Client: What is the target, and where is its site?

Consultant: It is a DUF1579 domain-containing protein from Planctomycetota, possibly just one domain of it. The site spans strands and loops rich in histidines and aromatic residues. Every structure and binding outcome here is a computed prediction, not a measurement.

Client: The binder is a nanobody, and both chains are numbered sequentially.

Target: MDPDKPDRSEGAITASGNAVLYRWSHGGKEHNGKMEFAGQPAALRASWVDTFHAAEGLTLHGFLQHGVMHLFGTYPAGNGVEWGWQIEVDTRDRESFGLRMFNVVPAEGPVPAVALLATR

Starting nanobody: QVQLQESGGGLVQAGGSLRLSCAASGTTYSINYMGWYRQAPGKERELVAGILRTGNTDYADSVKSRFTISRDNAKNTVYLQMNSLKPEDTAVYYCAAERRATEEDIYWGQGTQVTVSS

Structure prediction before any mutation:
Amino acid sequence: MDPDKPDRSEGAITASGNAVLYRWSHGGKEHNGKMEFAGQPAALRASWVDTFHAAEGLTLHGFLQHGVMHLFGTYPAGNGVEWGWQIEVDTRDRESFGLRMFNVVPAEGPVPAVALLATR
Amino acid sequence: QVQLQESGGGLVQAGGSLRLSCAASGTTYSINYMGWYRQAPGKERELVAGILRTGNTDYADSVKSRFTISRDNAKNTVYLQMNSLKPEDTAVYYCAAERRATEEDIYWGQGTQVTVSS
């Protein structure tokens, strides 16, 4: 995935602005996700479900800076090891929103996993 | 830097079963996704099943309920149990491993032939 050439898809932001929904594909199969946001700009929390990456859900924490939400969580990667998951949500554009996700792995740190521009 | 060793293919009658295995070696600590693709003569390679390190699975609709993917993270090995095989399942099956679930940085096995006779 080239972060400078995001995949394009369809998405929505709820009327209150407290959630985003989106679609994306891998291996020819369609997937979707939802993030629900709560808290304050300096101390955000998000509940994230994605049919591929986080089917049972993941709680993320972060902050809003310069119009972009920065969110982080961890998940069990097996053998008693946790990996990180980092998400940037950019809702500054009126007709779309951007999602960038990173798999934070041992010895390499953040590796780009998803780059998406969802038309609303 | 990552090598994939496939096994378990062969000839089987329709309605039969096969179990494919794929072991990853080399610098495997960053592999998040392992899976199986297949390619029949004259057709494009298609996803059959995949599994994330977390255990989340994904299946092509045509094999859902008949095929089961699993993985052993300690051995960096993925398995595909194929039941109720049909002639249309005949293809070369390729193991794939990805650092990300985005089809970038994909490592491929050599492929193993599965032939289902009627």
């Amino acid at each position: 995935m080239d972060p400078d050439k995001p995949d394009r898809s369809e998405g929505a932001i709820t009327a209150s602005g407290n959630a985003v929904l989106y679609r994306w594909s891998h291996g020819g199969k369609e997937h979707n996700g939802k993030m629900e946001f709560a808290g304050q700009p300096a101390a955000l929390r998000a509940s994230w479900v994605d049919t591929f990456h986080a089917a049972e859900g993941l709680t993320l924490h972060g902050f809003l800076q310069h119009g972009v939400m920065h969110l982080f969580g961890t998940y069990p990667a097996g053998n008693g090891v946790e990996w990180g998951w980092q998400i940037e949500v950019d809702t500054r554009d009126r007709e779309s929103f951007g999602l960038r996700m990173f798999n934070v792995v041992p010895a390499e740190g953040p590796v780009p996993a998803v780059a998406l521009l969802a038309t609303r | 830097q990552v090598q994939l060793q496939e096994s378990g293919g062969g000839l089987v009658q329709a309605g039969g079963s096969l179990r494919l295995s794929c072991a990853a070696s080399g610098t495997t600590y960053s592999i998040n996704y392992m899976g199986w693709y297949r390619q029949a003569p004259g057709k494009e390679r298609e996803l059959v099943a995949g599994i994330l390190r977390t255990g989340n699975t994904d299946y092509a609709d045509s094999v859902k309920s008949r095929f089961t993917i699993s993985r052993d993270n300690a051995k960096n090995t993925v398995y595909l149990q194929m039941n109720s095989l049909k002639p249309e399942d005949t293809a070369v099956y390729y193991c794939a491993a990805e650092r990300r679930a985005t089809e970038e940085d994909i490592y491929w096995g050599q492929g193993t032939q599965v032939t289902v006779s009627s």

The first mutation is Y29W in CDR1. The starting design has no reliable pose, so Y29 has no known partner. Would tryptophan make the nanobody hold on more firmly?

Consultant: No, the prediction is less firmly. Neither version docks convincingly, so the comparison is uncertain and contacts cannot explain it.

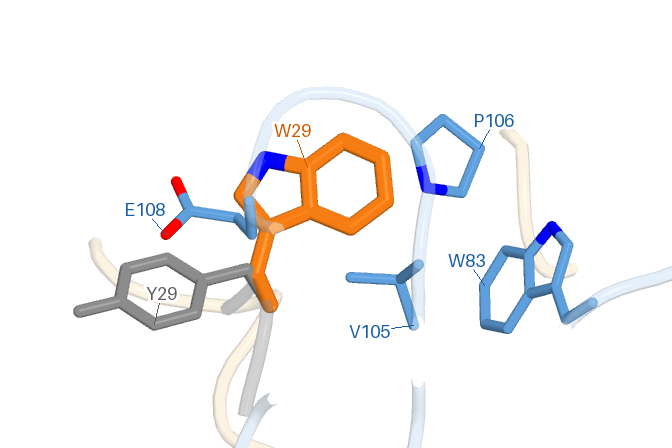
Y29W near target W83, V105 and E108, with the old binder overlaid on the new pose, the old side chain gray, the new one orange and target residues blue. Throughout, dashed lines are the polar contacts of just the one model drawn; a bond that most other predictions lack is treated as absent in the text.

Client: What is the net effect of N56G in CDR2, also without known contacts?

Consultant: A predicted net loss. Glycine may loosen the loop, but with no dependable pose this remains tentative.

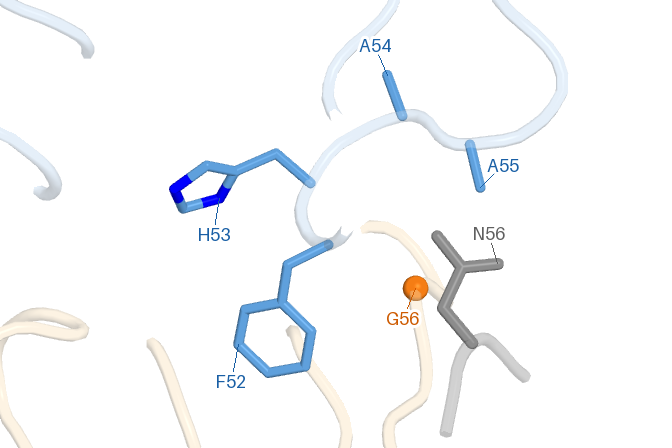
N56G with target F52, H53 and A54.

Client: Would I31R and Y33V in CDR1, plus L52F and R53P in CDR2, bind less well than the start? None has an established partner.

Consultant: Yes, less well in the model. Placement is still uncertain, and no single mutation can be blamed.

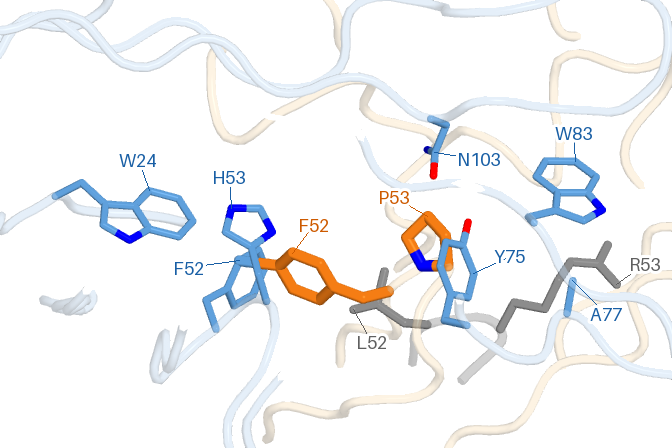
L52F and R53P with target F52, H53, Y75 and W83.

Client: Again without starting contacts, would Y33F in CDR1, D58E in CDR2, and A101G and T102S in CDR3 give a firmer hold?

Consultant: Yes, a firmer hold is predicted, and a credible pose appears. Binder F33 rests against target H26 and F52, while binder E58 hydrogen-bonds to target H26 and H31 and lies against F52. Binder G101 and S102 only graze the target. Aromatic packing and glutamate's longer reach plausibly help, though this design cannot divide the credit. It becomes the current lead.

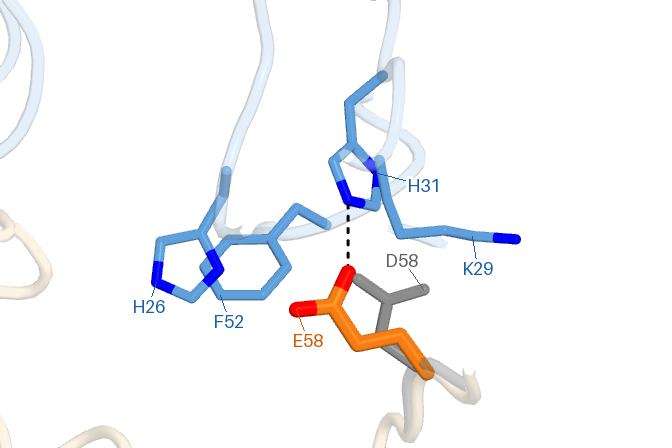
D58E with target H26, K29, H31 and F52.

Client: In that lead's CDR2, T54 sits against target Y75. What is the net effect of T54A?

Consultant: A large predicted gain. Alanine keeps Y75 and adds target A77. Binder S30 gains packing with target W83 and a backbone hydrogen bond to E108, and binder N56 settles against target F52. The smaller side chain probably lets the loop seat closer. T54A joins the current lead.

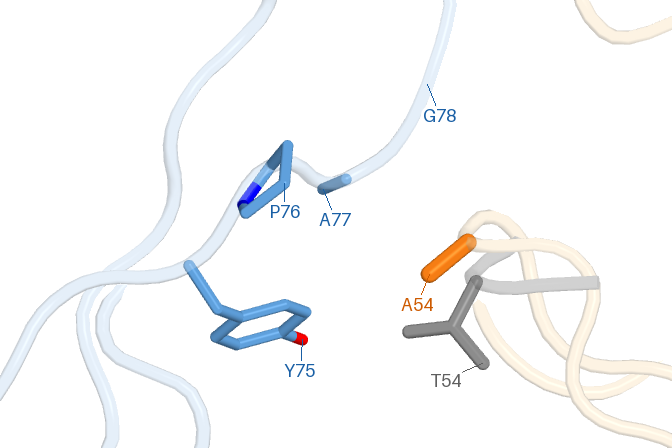
T54A with target Y75, P76, A77 and G78.

Client: Binder L52 touches target F52, and binder G101 shares a backbone hydrogen bond with target M1. Would L52F with G101Q bind less well?

Consultant: Yes, much less well, by prediction. The new phenylalanine meets target F52, H53 and W85, and the glutamine reaches target W24, H26, F52, H53 and A113. But the pose shifts, and binder S30 loses target W83 and E108. The added bulk may displace the nanobody, though either mutation could be responsible.

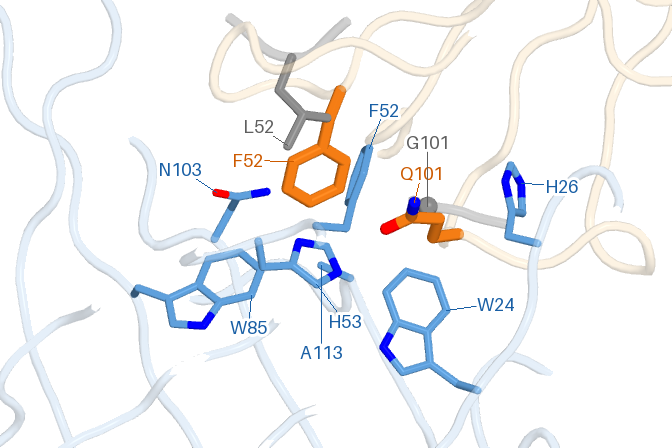
G101Q and L52F with target W24, H26, F52, H53 and W85.

Client: In CDR1, N32 leans on target W83. Would N32S hold more firmly?

Consultant: No, it is expected to hold less firmly. Serine still touches W83, but binder S30 loses contacts with target W83 and E108, and binder A54 leaves target A77. Serine may be too short to fill this spot well.

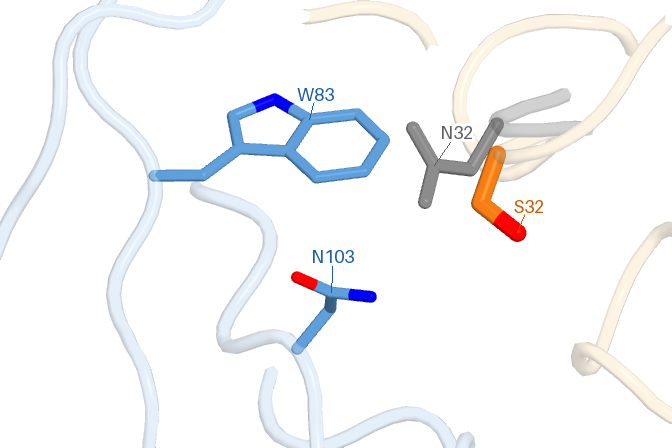
N32S with target W83 and N103.

Client: Binder E58 hydrogen-bonds to target H26 and H31 and rests against H31 and F52. What does reverting it, E58D, do overall?

Consultant: The model gives a net loss. Aspartate keeps the H31 bond and gains a salt bridge to target K29, but loses H26. Being one carbon shorter, it apparently cannot span both histidines, and the salt bridge does not compensate.

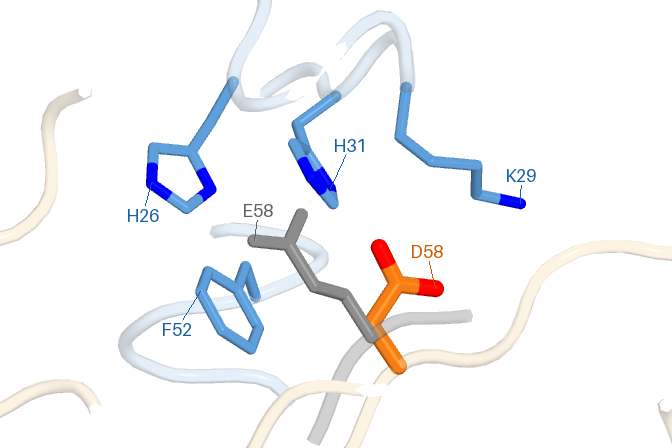
E58D with target H26, K29, H31 and F52.

Client: Binder N56 touches target F52 and hydrogen-bonds to the backbone of F52 and H53. Would N56L bind less well?

Consultant: Yes, predicted binding falls sharply, and no reliable pose remains. Leucine is similar in size, but its side chain cannot hydrogen-bond, which suggests the target's backbone needs a polar partner here.

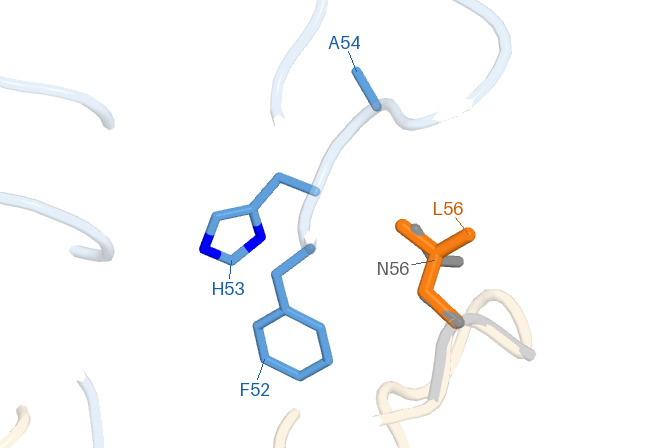
N56L, overlaid on the earlier design's pose, with target F52, H53 and A54.

Client: In CDR3, G101 has its backbone bond to target M1, and S102 brushes the same residue. Would G101R with S102T tighten the hold?

Consultant: No, the computed hold is far weaker. Arginine spreads across target M1, W24, H26, A113 and V114, while threonine skims M1 and D2. Binder S30 and A54 again lose contacts. Both designs with a long residue at 101 fare badly, hinting at crowding, but each carries a second mutation.

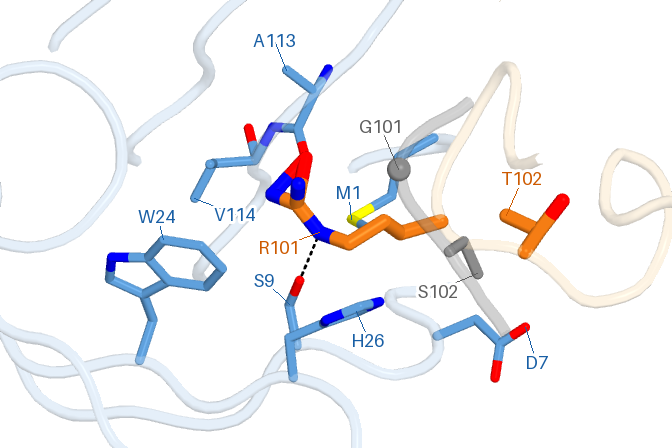
G101R and S102T with target M1, W24, H26, A113 and V114.

Client: What is the net effect of E58T, replacing the glutamate that spans target H26 and H31?

Consultant: A heavy predicted loss, with no trustworthy pose. Threonine is short and uncharged, so it probably cannot link the histidines.

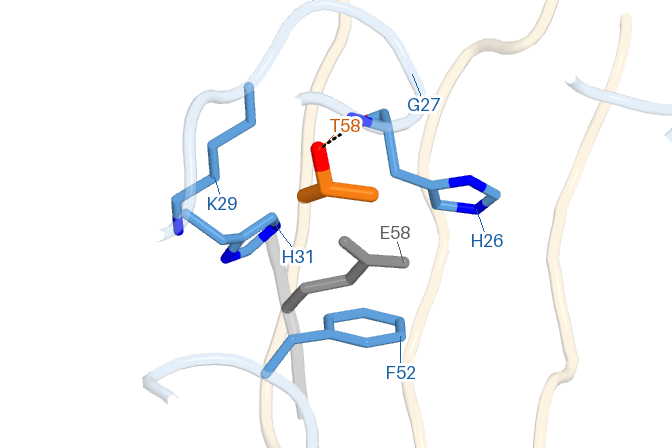
E58T with target H26, K29, H31 and F52.

Client: Binder A54 lies against target Y75 and A77, and binder E58 bonds to both histidines. Would A54N with E58D bind less well?

Consultant: Yes, far less well in the prediction. Asparagine keeps Y75 and bonds to the backbone of target H53, but loses A77. Aspartate again trades H26 for target K29. The drop exceeds that of E58D alone, suggesting that position 54 prefers alanine to asparagine, as it does to threonine.

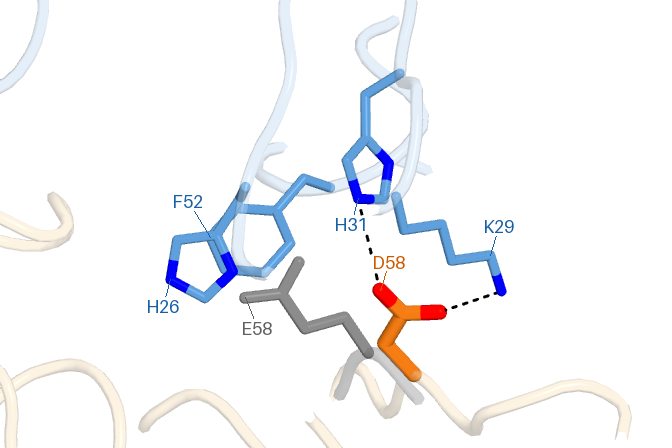
E58D with target H26, K29, H31 and F52.

Client: Binder N32 contacts target W83, and R100 in CDR3 makes a backbone hydrogen bond with target M1. Would N32D with R100G hold more firmly?

Consultant: Yes, more firmly, according to the model. Aspartate keeps W83, and both it and the glycine backbone hydrogen-bond to target N103. Binder S30, L52 and S102 gain packing with target V105, H53 and A113 respectively. Converging on N103 may be the benefit, though neither mutation is tested alone. Binder S30 and A54 lose the same contacts as with N32S, so those losses alone cannot explain the earlier setbacks. Both mutations enter the current lead.

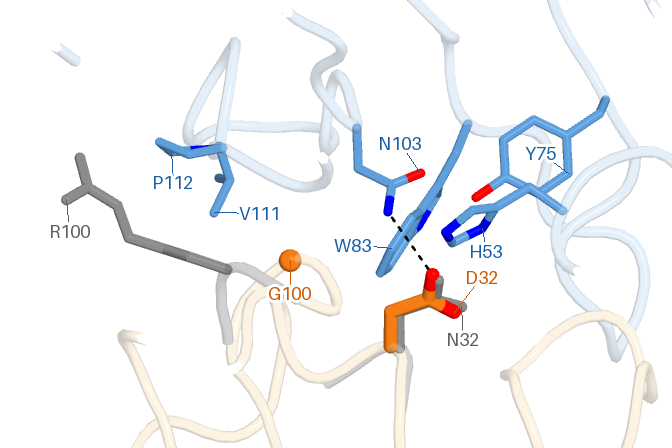
R100G and N32D, with the old binder overlaid on the new pose, near target W83, N103 and V111.

Client: In this lead, E58 still bonds to target H26 and H31 and touches F52. What is the net effect of E58M?

Consultant: A steep predicted loss, and the pose becomes unreliable. Methionine has the length but no carboxylate. Together with aspartate and threonine, it suggests that reach and hydrogen-bonding chemistry are both needed.

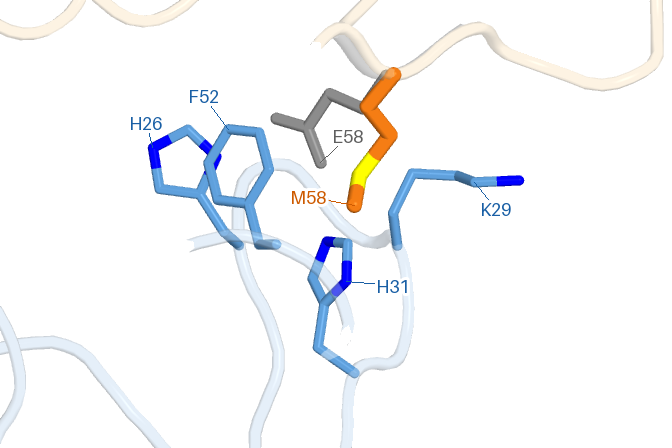
E58M, overlaid on the earlier design's pose, with target H26, H31 and F52.

Client: Binder Y29 rests on target E108. Would Y29E bind less well?

Consultant: No, it is predicted to bind about as well. Glutamate brings a like charge near E108, and binder S30 loses its hydrogen bond there. The contacts do not explain the tolerance, though this edge may simply contribute little. The current lead keeps tyrosine.

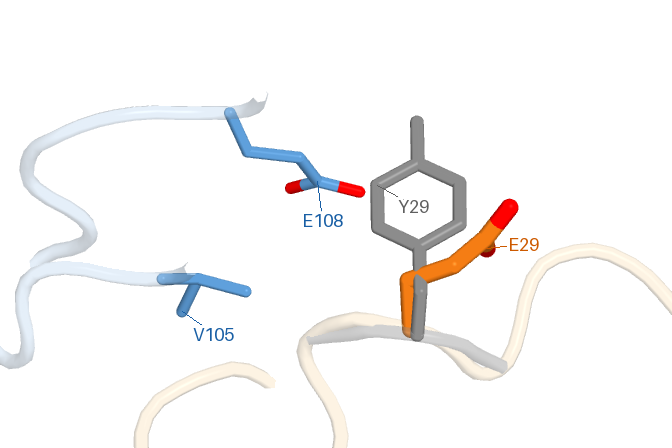
Y29E with target V105 and E108.

Client: In CDR2, T57 grazes target F52, and the Y59 backbone bonds to target K29. In CDR3, S102 touches target A113, while E103 lies against target H26 and bonds to the G27 backbone. Would T57Y, Y59W, S102M and E103R together hold more firmly?

Consultant: No, the modelled hold is much weaker. The tyrosine finds no stable partner, and the tryptophan only brushes K29. Methionine makes backbone bonds with target M1 and A113, but arginine abandons H26 and G27. Binder L47 and E98 also lose packing with target G27 and H26 respectively. Disrupting that patch is a plausible cause, though blame cannot be pinned on one mutation.

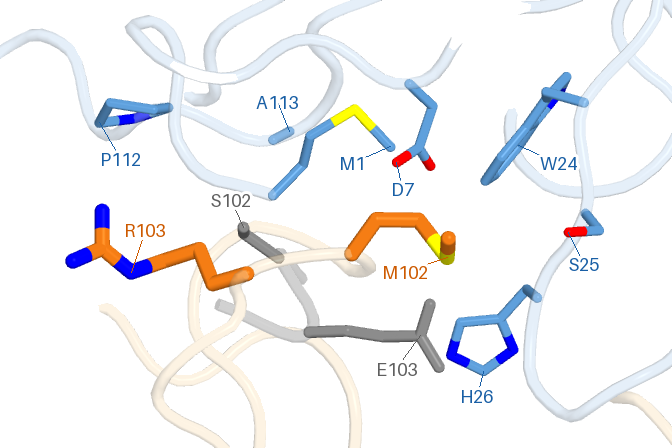
S102M and E103R with target M1, H26 and A113.

Client: Binder L52 nestles against target F52 and H53. What is the net effect of L52S?

Consultant: A large computed loss. Serine makes no lasting contact, and binder S30 slips off target V105. Those two rings likely need a hydrophobic partner big enough to reach them.

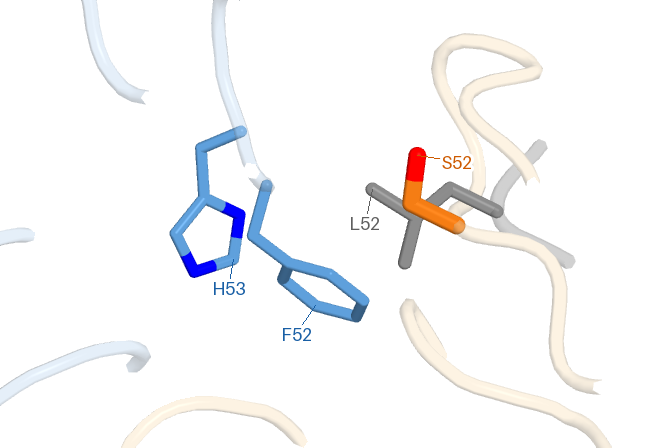
L52S with target F52 and H53.

Client: Which design is best overall?

Consultant: The one carrying N32D, Y33F, T54A, D58E, R100G, A101G and T102S. It has a confidently modelled interface and is predicted to bind far better than the start.

Final nanobody: QVQLQESGGGLVQAGGSLRLSCAASGTTYSIDFMGWYRQAPGKERELVAGILRAGNTEYADSVKSRFTISRDNAKNTVYLQMNSLKPEDTAVYYCAAERGGSEEDIYWGQGTQVTVSS

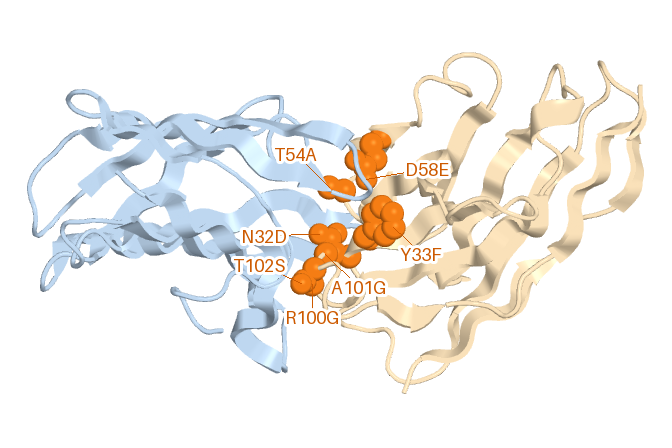
The whole final complex, with the target pale blue, the binder pale orange and side chains that differ from the start as orange spheres.

Client: So what does this target want from a binder?

Consultant: The predictions favor a CDR2 fitted to the target's histidines and aromatic rings: glutamate at 58 spanning H26 and H31, asparagine at 56 bonding to the F52 and H53 backbone, leucine at 52 against those rings, and alanine at 54 beside Y75.

With less certainty, since they arrive in groups, the predictions favor binder F33 against target H26 and F52, binder D32 and G100 bonding to target N103, and small residues at binder 101 and 102. Binder E98 and E103 also flank target H26, while binder position 29 tolerates glutamate.

They disfavor shortening binder E58 or removing its carboxylate, stripping the amide from 56, shrinking 32 or 52 to serine, enlarging 54 and, tentatively, adding bulk to CDR3. Extra contacts, even a salt bridge, do not guarantee better predicted binding.